# Mutating a minibinder against carboxymuconolactone decarboxylase

Target, bacterial carboxymuconolactone decarboxylase: MRAYEALGEATQQAGPLDAKTRALAKLGIAVGAWREGAVHSHTRRALDAGCSPDEIRHVVLLATTTLGFPSMMAALTWVEDVLQKK

Starting binder: SLFASLREKAEEDLREDYPLTGGDPERYIASLATAVALVARRYGDDEEVRSAVRDFVEAVSEYLDSKSEESLDRVLERAAEVFREFYRLLSQ

Predicted complex (target, then binder):
Amino acid sequence: MRAYEALGEATQQAGPLDAKTRALAKLGIAVGAWREGAVHSHTRRALDAGCSPDEIRHVVLLATTTLGFPSMMAALTWVEDVLQKK
Amino acid sequence: SLFASLREKAEEDLREDYPLTGGDPERYIASLATAVALVARRYGDDEEVRSAVRDFVEAVSEYLDSKSEESLDRVLERAAEVFREFYRLLSQ
């Protein structure tokens, strides 16, 4: 299986994941990359896809055992930079 | 709320995490300091956050002087204090 690729621009629409699930997966990737700007951007995209603040926070919390607690906390501050500005 | 539960368990969660990193204490402290600095940058106008951050910095200084298990224990405790205050502000 692939969610992918003669070539690329249809890949978002090609797989079985719905829009919220894709947005949360991409947020998880940004958290794993540990890049503040990417986490800000993907938090906004997750909100636009209809994810709740608590769904977004849960993605970050899941990173605890992958990145470690301090790195997860850093990512949580970045997510909250976006969520708290409402 | 989510943050009320996380706040109650913050020290436990942090202390369970530390051994799993396989870590050099100084590397773990550096990662804690990064997280604490981000909290301070965004939330440091809050008096309780400011006080907890100051206590954390003091604990790190003491650890660097002694390198004892007791001083490391205090670093972890003080980091948990910062994170409890962060969770408090998020729960408002």

All structures and binding effects described here are model predictions, not experimental findings.

1. D17→F + Y43→R was predicted to destabilize the complex relative to the starting design. In the binder's first helix, D17 had rested against target G68 and F69 and hydrogen-bonded to the F69 backbone. Phenylalanine, whose side chain cannot make that bond, kept only G68. Binder Y43 had grazed target E80 and Q84, whereas arginine found no lasting partner. The binder also shifted, and its L2 and L6 came away from target L61.

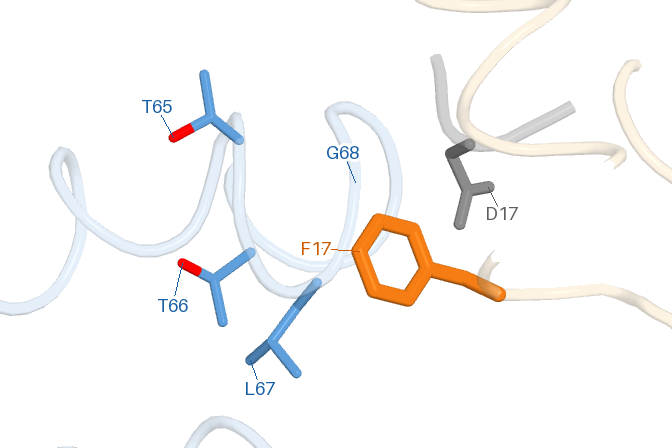
D17→F near target T65, T66, L67 and G68, with the old binder overlaid on the new pose (old side chain gray, new orange, target blue). Here and below, any dashes link polar atoms that lie close in one sampled model; the discussion ignores those that don't recur across predictions.

2. A35→F + Y87→Q scored far below the starting design. Binder A35, in helix 2, had sat against target P70, and binder Y87, in helix 4, against target M73. The mutant could not be placed reliably. A phenyl ring may not fit where a methyl group did, but the two mutations were not separated.

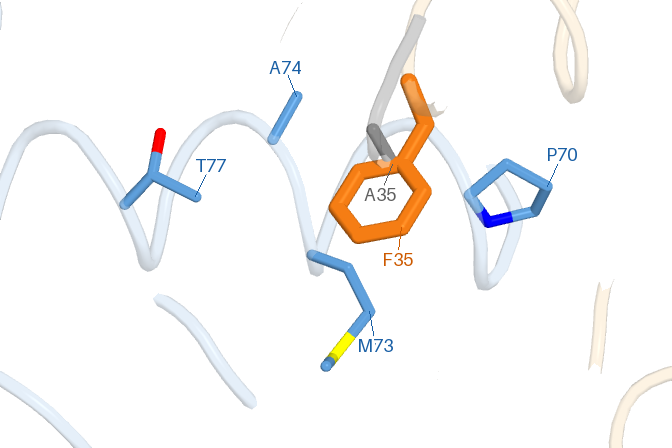
A35→F with target P70, M73, A74 and T77.

3. Y28→L + Y87→Q was predicted to be strongly deleterious. The binder's tyrosines had covered target P70 and M73, respectively, and no dependable binding mode remained. Y87→Q was shared with the previous design, so a polar amide may suit this nonpolar patch poorly, although losing the ring against proline could also have mattered.

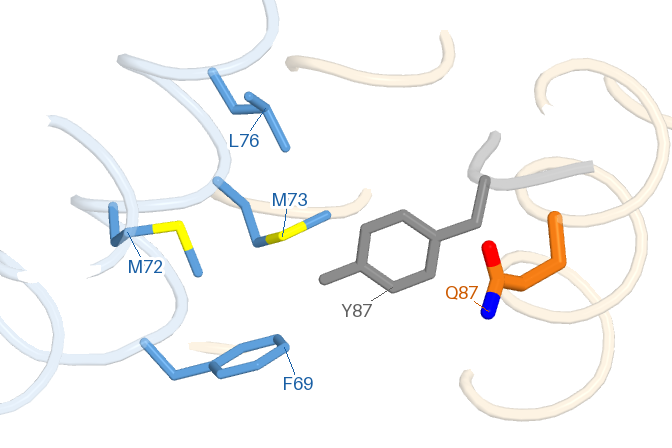
Y87→Q overlaid on the earlier pose, beside target F69, M72, M73 and L76.

4. L2→I + L89→V was expected to enhance affinity, and this design became the running best. L2, in the binder's N-terminal loop, had lain against target R57 and L61, yet isoleucine made no persistent contact. Binder position 89 had none before or after. The contacts do not explain the gain.

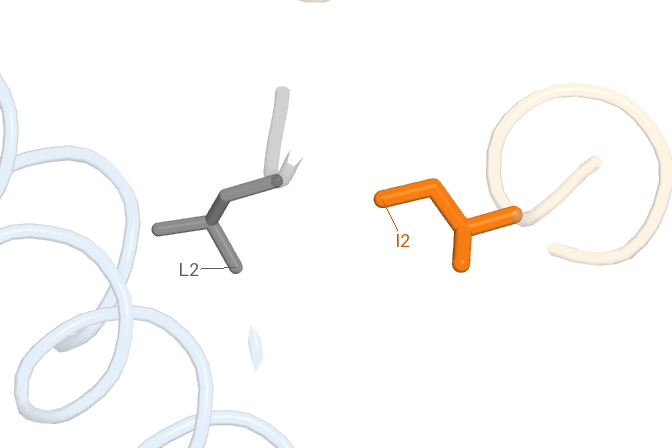
L2→I with the old binder overlaid on the new pose and no target residue close enough to draw.

5. R42→Y + L90→F was predicted to be severely damaging. Binder R42 had formed salt bridges with target E36 and D81 while leaning on T77, and binder L90 had nestled against target L76 and E80. No convincing pose emerged. Tyrosine offers the acidic pair no positive charge, a plausible cause, though the bulkier ring at binder position 90 may have contributed.

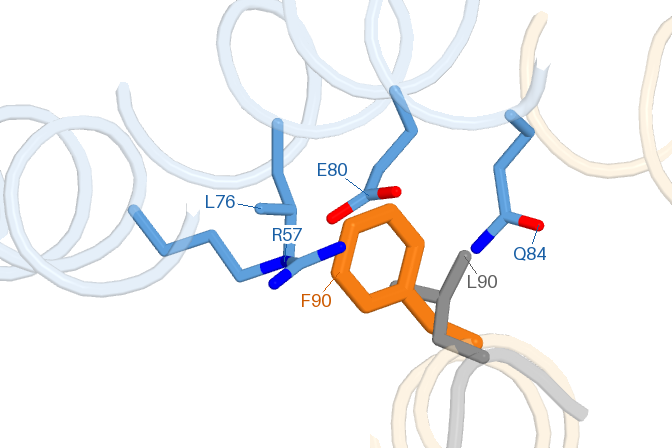
L90→F overlaid on the earlier pose, with target R57, L76, E80 and Q84.

6. With D13→F + L90→A, the design scored far below the running best. Binder position 13 exchanged a hydrogen bond to the target F69 backbone for packing against that residue. Binder A90 kept target E80 and made a backbone hydrogen bond to Q84, but no longer reached L76. The pose moved, and binder R41 replaced R42 as the partner of target E36. Lost nonpolar cover on the target's L76 may account for part of the cost.

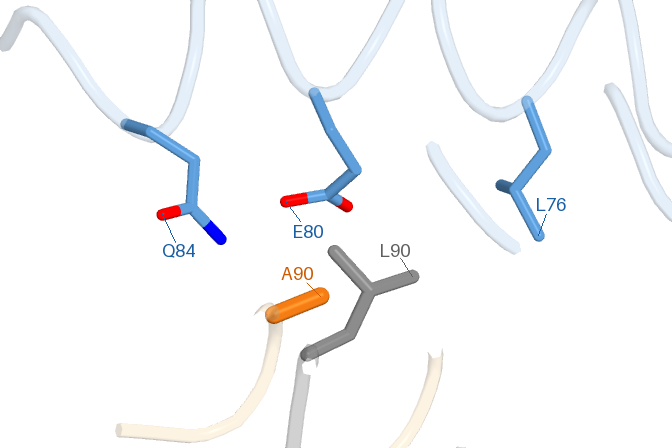
L90→A beside target L76, E80 and Q84.

7. R42→Q + L90→R was expected to reduce affinity sharply. The binder's placement became uncertain, leaving only the old contacts to interpret. Glutamine can hydrogen-bond, but it cannot replace the salt bridges to target E36 and D81. Arginine at binder position 90 would also put a charge where leucine had met target L76.

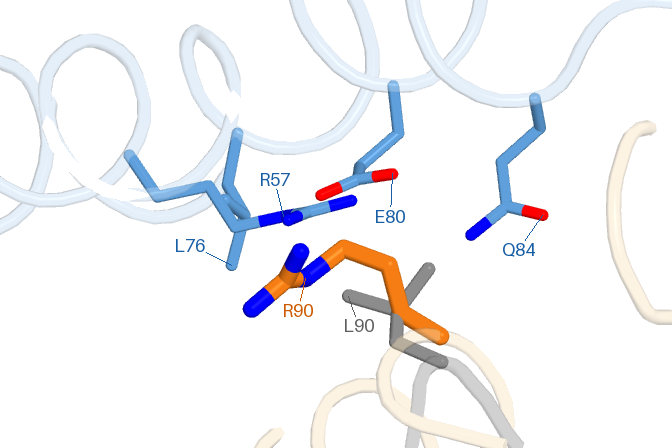
L90→R overlaid on the earlier pose, near target R57, L76, E80 and Q84.

8. D13→I + S31→E was predicted to stabilize the complex, and both mutations were carried forward. Binder position 13 gave up its hydrogen bond to the target F69 backbone and only brushed T64 and F69, while binder E31 lay against target P70 as serine had. Elsewhere, binder I2 reached target H58, and binder F3 engaged target L61 and L76. Better seating of the N-terminus may explain the gain, which cannot be assigned to either mutation alone.

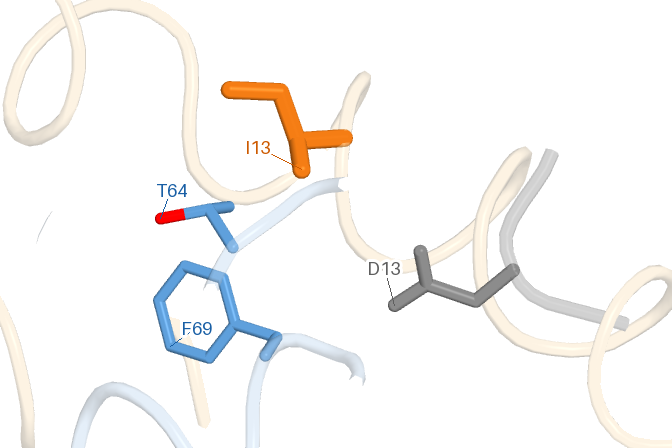
D13→I with target T64 and F69, the old binder overlaid on the new pose.

9. L14→I + V39→L scored far below the new running best. Binder position 14 still met target F69, and binder position 39 went from skimming target M73 and T77 to pressing on T77. Although binder I2 and D17 added contacts, binder L6 lost target F69 and M72, and binder A10 lost F69 too. These conservative changes may have loosened helix 1 from that hydrophobic patch.

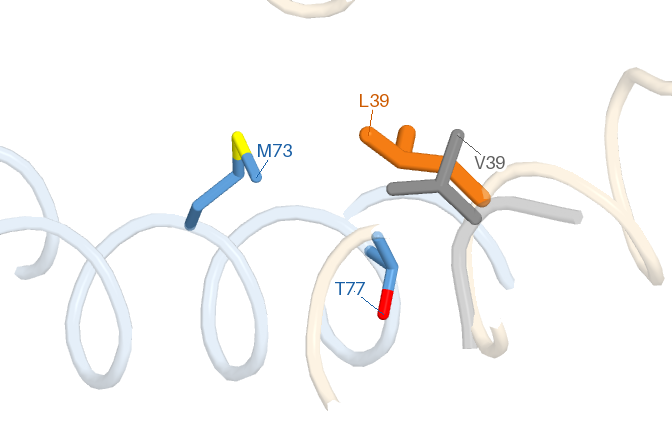
V39→L beside target M73 and T77.

10. D17→E + Y28→F was predicted to be highly deleterious. Binder E17 preserved the contact with target G68 and the hydrogen bond to the F69 backbone, and added packing against F69. Binder F28 covered target P70 as tyrosine had. The contacts leave unexplained why an extra methylene and a missing hydroxyl cost so much.

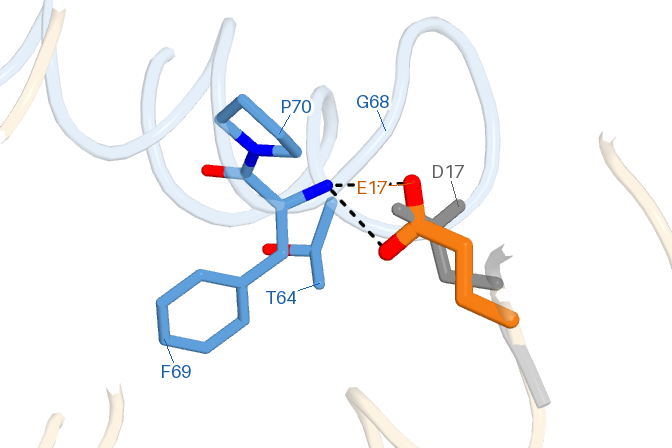
D17→E with target T64, G68, F69 and P70.

11. A35→M + R42→N was predicted to destabilize the complex greatly. Binder A35 had been tucked among target P70, M73 and A74, where methionine probably lacks room. Asparagine is short and neutral, a poor substitute for the arginine that bridged target E36 and D81. Either change could explain why no reliable pose was found.

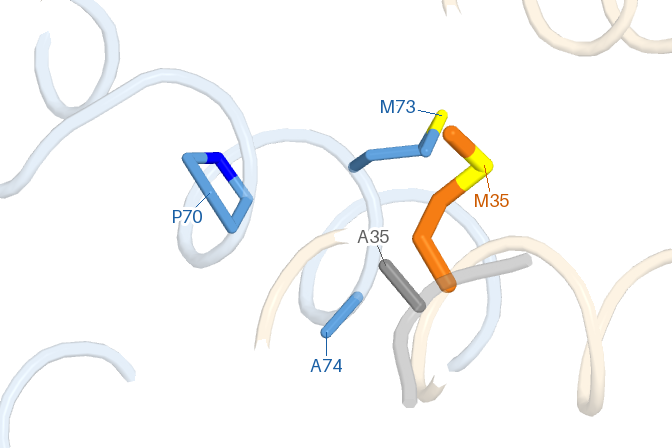
A35→M overlaid on the earlier pose, among target P70, M73 and A74.

12. L6→K + T34→W was expected to reduce affinity substantially. Binder T34 had touched the target's W34, and the new tryptophan extended that contact to target A74 and W78. Binder L6 had rested on target F69 and M72, but lysine held on to neither. A charged side chain probably suits that greasy patch poorly, though the tryptophan's extra contacts need not have been favorable either.

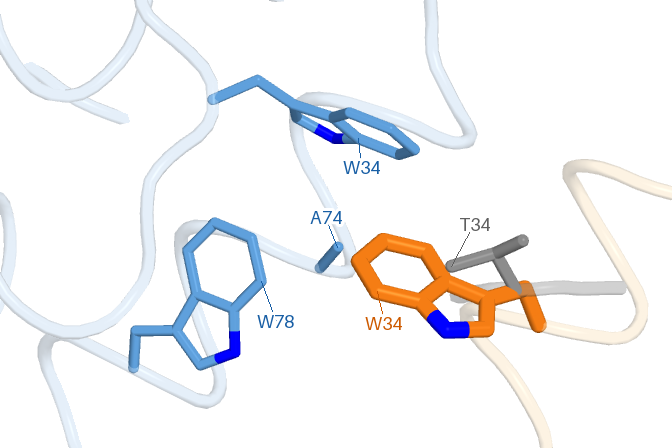
Binder T34→W with the target's W34, A74 and W78.

13. The design carrying L38→Q + L90→I scored below the running best. Binder Q38 retained leucine's contacts with target A74, T77 and W78 and added hydrogen bonds to T77 and the A74 backbone. Binder I90 kept target L76 and E80 and gained a backbone hydrogen bond to Q84, while binder L6 lost target F69. The new bonds may not have repaid the cost of stripping water from an amide at a largely nonpolar site.

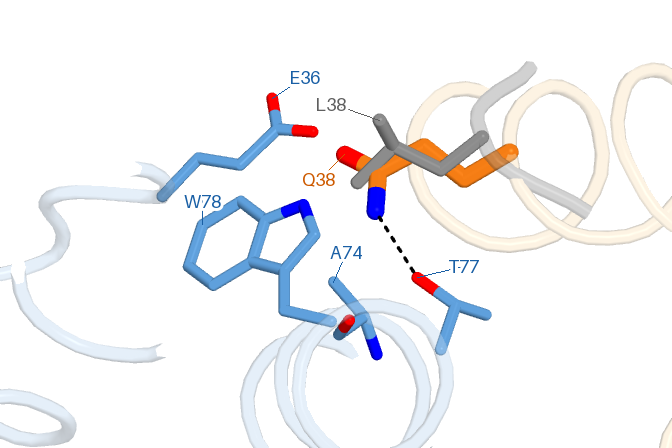
L38→Q among target E36, A74, T77 and W78.

14. A35→K + R42→E was predicted to be very damaging, and it yielded no trustworthy pose. Lysine would bring a long, charged chain into alanine's snug site at target P70, M73 and A74. Glutamate would face target E36 and D81 with a like charge, presumably turning attraction into repulsion.

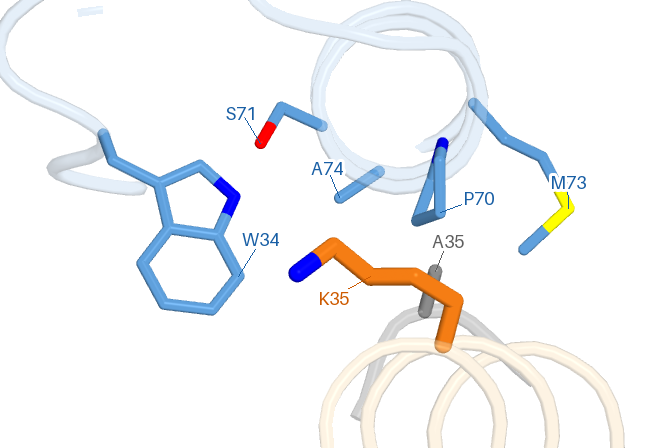
A35→K with target W34, P70, S71, M73 and A74.

15. T21→Q + Y87→V was predicted to be beneficial and gave the next running best. Neither original residue had a lasting target contact at this stage. The binder's longer Q21 reached target G68, and its V87 lightly touched target L76. Binder I2, I13 and V82 picked up target D54, F69 and M73, respectively, while binder L6, A35 and F86 lost target F69, P70 and M73. The gain may reflect glutamine's reach, this repacking, or both.

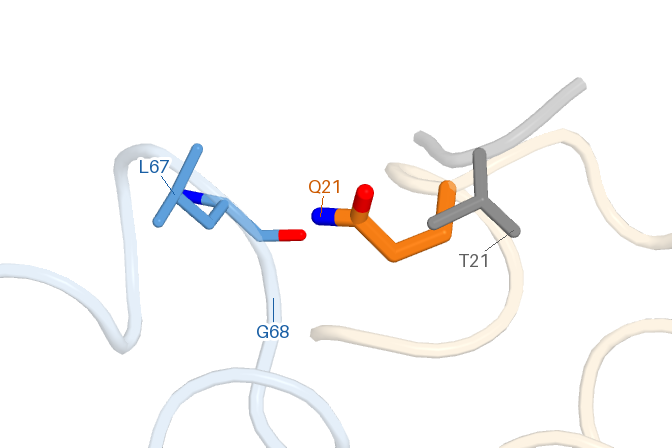
T21→Q beside target L67 and G68.

16. E16→R + L90→I was predicted to be neutral and was not kept. Binder position 16 did not engage the target with either charge. Binder I90 preserved leucine's contacts with target L76, E80 and Q84 and added a backbone hydrogen bond to Q84. This tolerance points to L38→Q as the likelier liability in design 13, although the background differed.

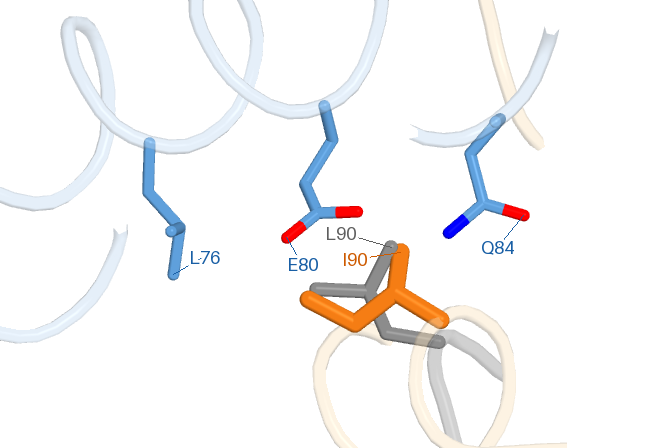
L90→I with target L76, E80 and Q84.

17. R15→K + D45→E scored about level with the running best, which stayed in place. Both mutations conserved charge, one in the binder's helix 1 and the other in a loop. Neither position had a regular partner on the target before or after, consistent with the lack of effect.

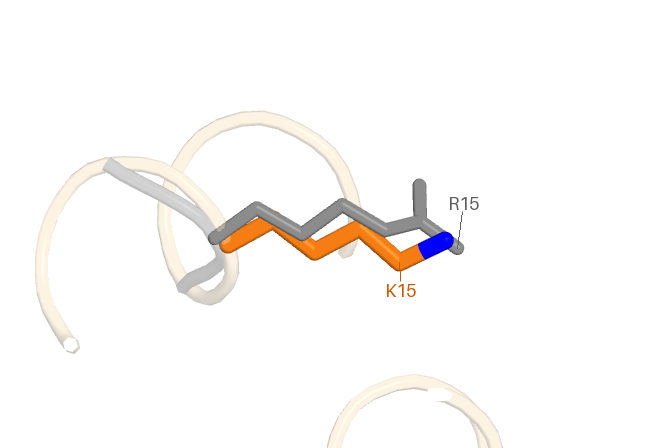
R15→K, with no target residue near enough to draw.

18. E26→D + L90→I was predicted to be tolerated, without an advantage that would carry it forward. Binder position 26, in helix 2, remained out of the interface. Binder I90 stayed against target L76 and E80 and traded packing on Q84 for a backbone hydrogen bond, suggesting that either leucine isomer can cover this site.

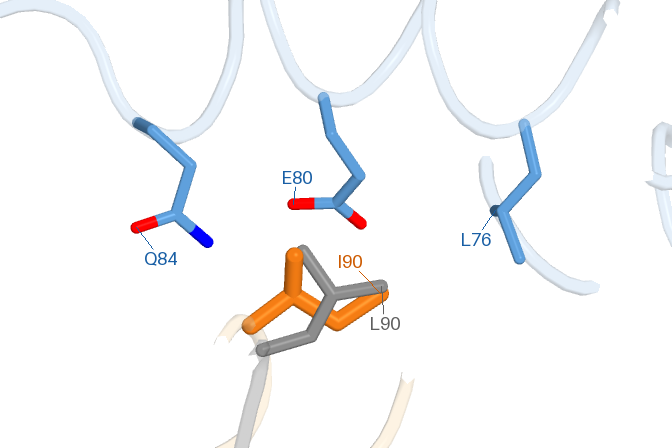
L90→I beside target L76, E80 and Q84.

19. S61→A + L90→I was expected to leave affinity essentially unchanged, so the running best stood. Binder position 61, in helix 3, made no sustained target contact as either residue. Binder I90 again met target L76 and E80 and hydrogen-bonded through its backbone to Q84. As in designs 16 and 18, binder F86 regained target M73 without evident benefit.

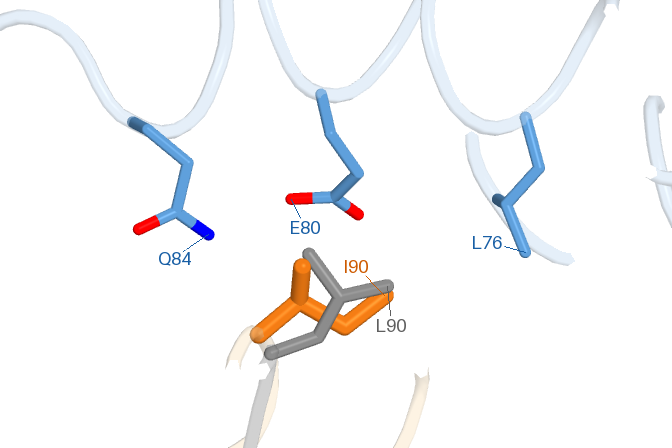
L90→I near target L76, E80 and Q84.

The overall best was design 15, which carried L2→I + L89→V + D13→I + S31→E + T21→Q + Y87→V. It scored far above the starting design, and its interface was predicted with confidence.

Final binder: SIFASLREKAEEILREDYPLQGGDPERYIAELATAVALVARRYGDDEEVRSAVRDFVEAVSEYLDSKSEESLDRVLERAAEVFREFVRVLSQ

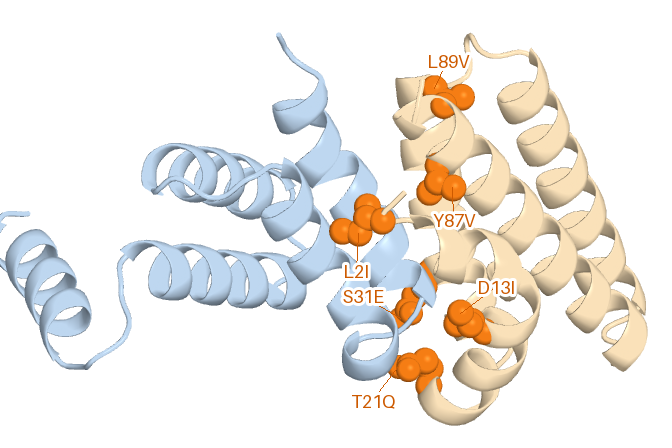
The final complex, with the target pale blue, the binder pale orange and side chains that differ from the start as orange spheres.

The predictions favor a binder that covers the target's nonpolar surface from F69 to W78 and supplies a few well-placed polar groups. In helix 2, they favor a small residue at binder position 35 against target M73 and A74, leucine at 38 against target A74, T77 and W78, and arginine at 42 for target E36 and D81. Every design that enlarged binder A35 or replaced R42 lost a reliable pose. Because mutations always came in pairs, these individual preferences remain inferences.

At the N-terminus and along helix 1, the favored binder has hydrophobic I2, F3 and L6 around target L61, and I13 and L14 on target F69. Its D17 hydrogen-bonds to the target F69 backbone, and its Q21 reaches target G68. Binder Y28, E31 and L32 surround target P70. In helix 4, binder V82, F83 and F86 together cover target F69, M72, M73, L76 and T77. Leucine or isoleucine suits binder position 90, and position 87 need not be aromatic.

The predictions argue against bulk at binder position 35, a neutral or acidic residue at 42, and polar replacements at 6, 38 or 87. Even conservative pairs of mutations at binder positions 14 and 39, or 17 and 28, fared badly, whereas changes outside the interface at 15, 16, 26, 45 and 61 made little difference. An added contact or hydrogen bond was not in itself a sign of higher predicted affinity.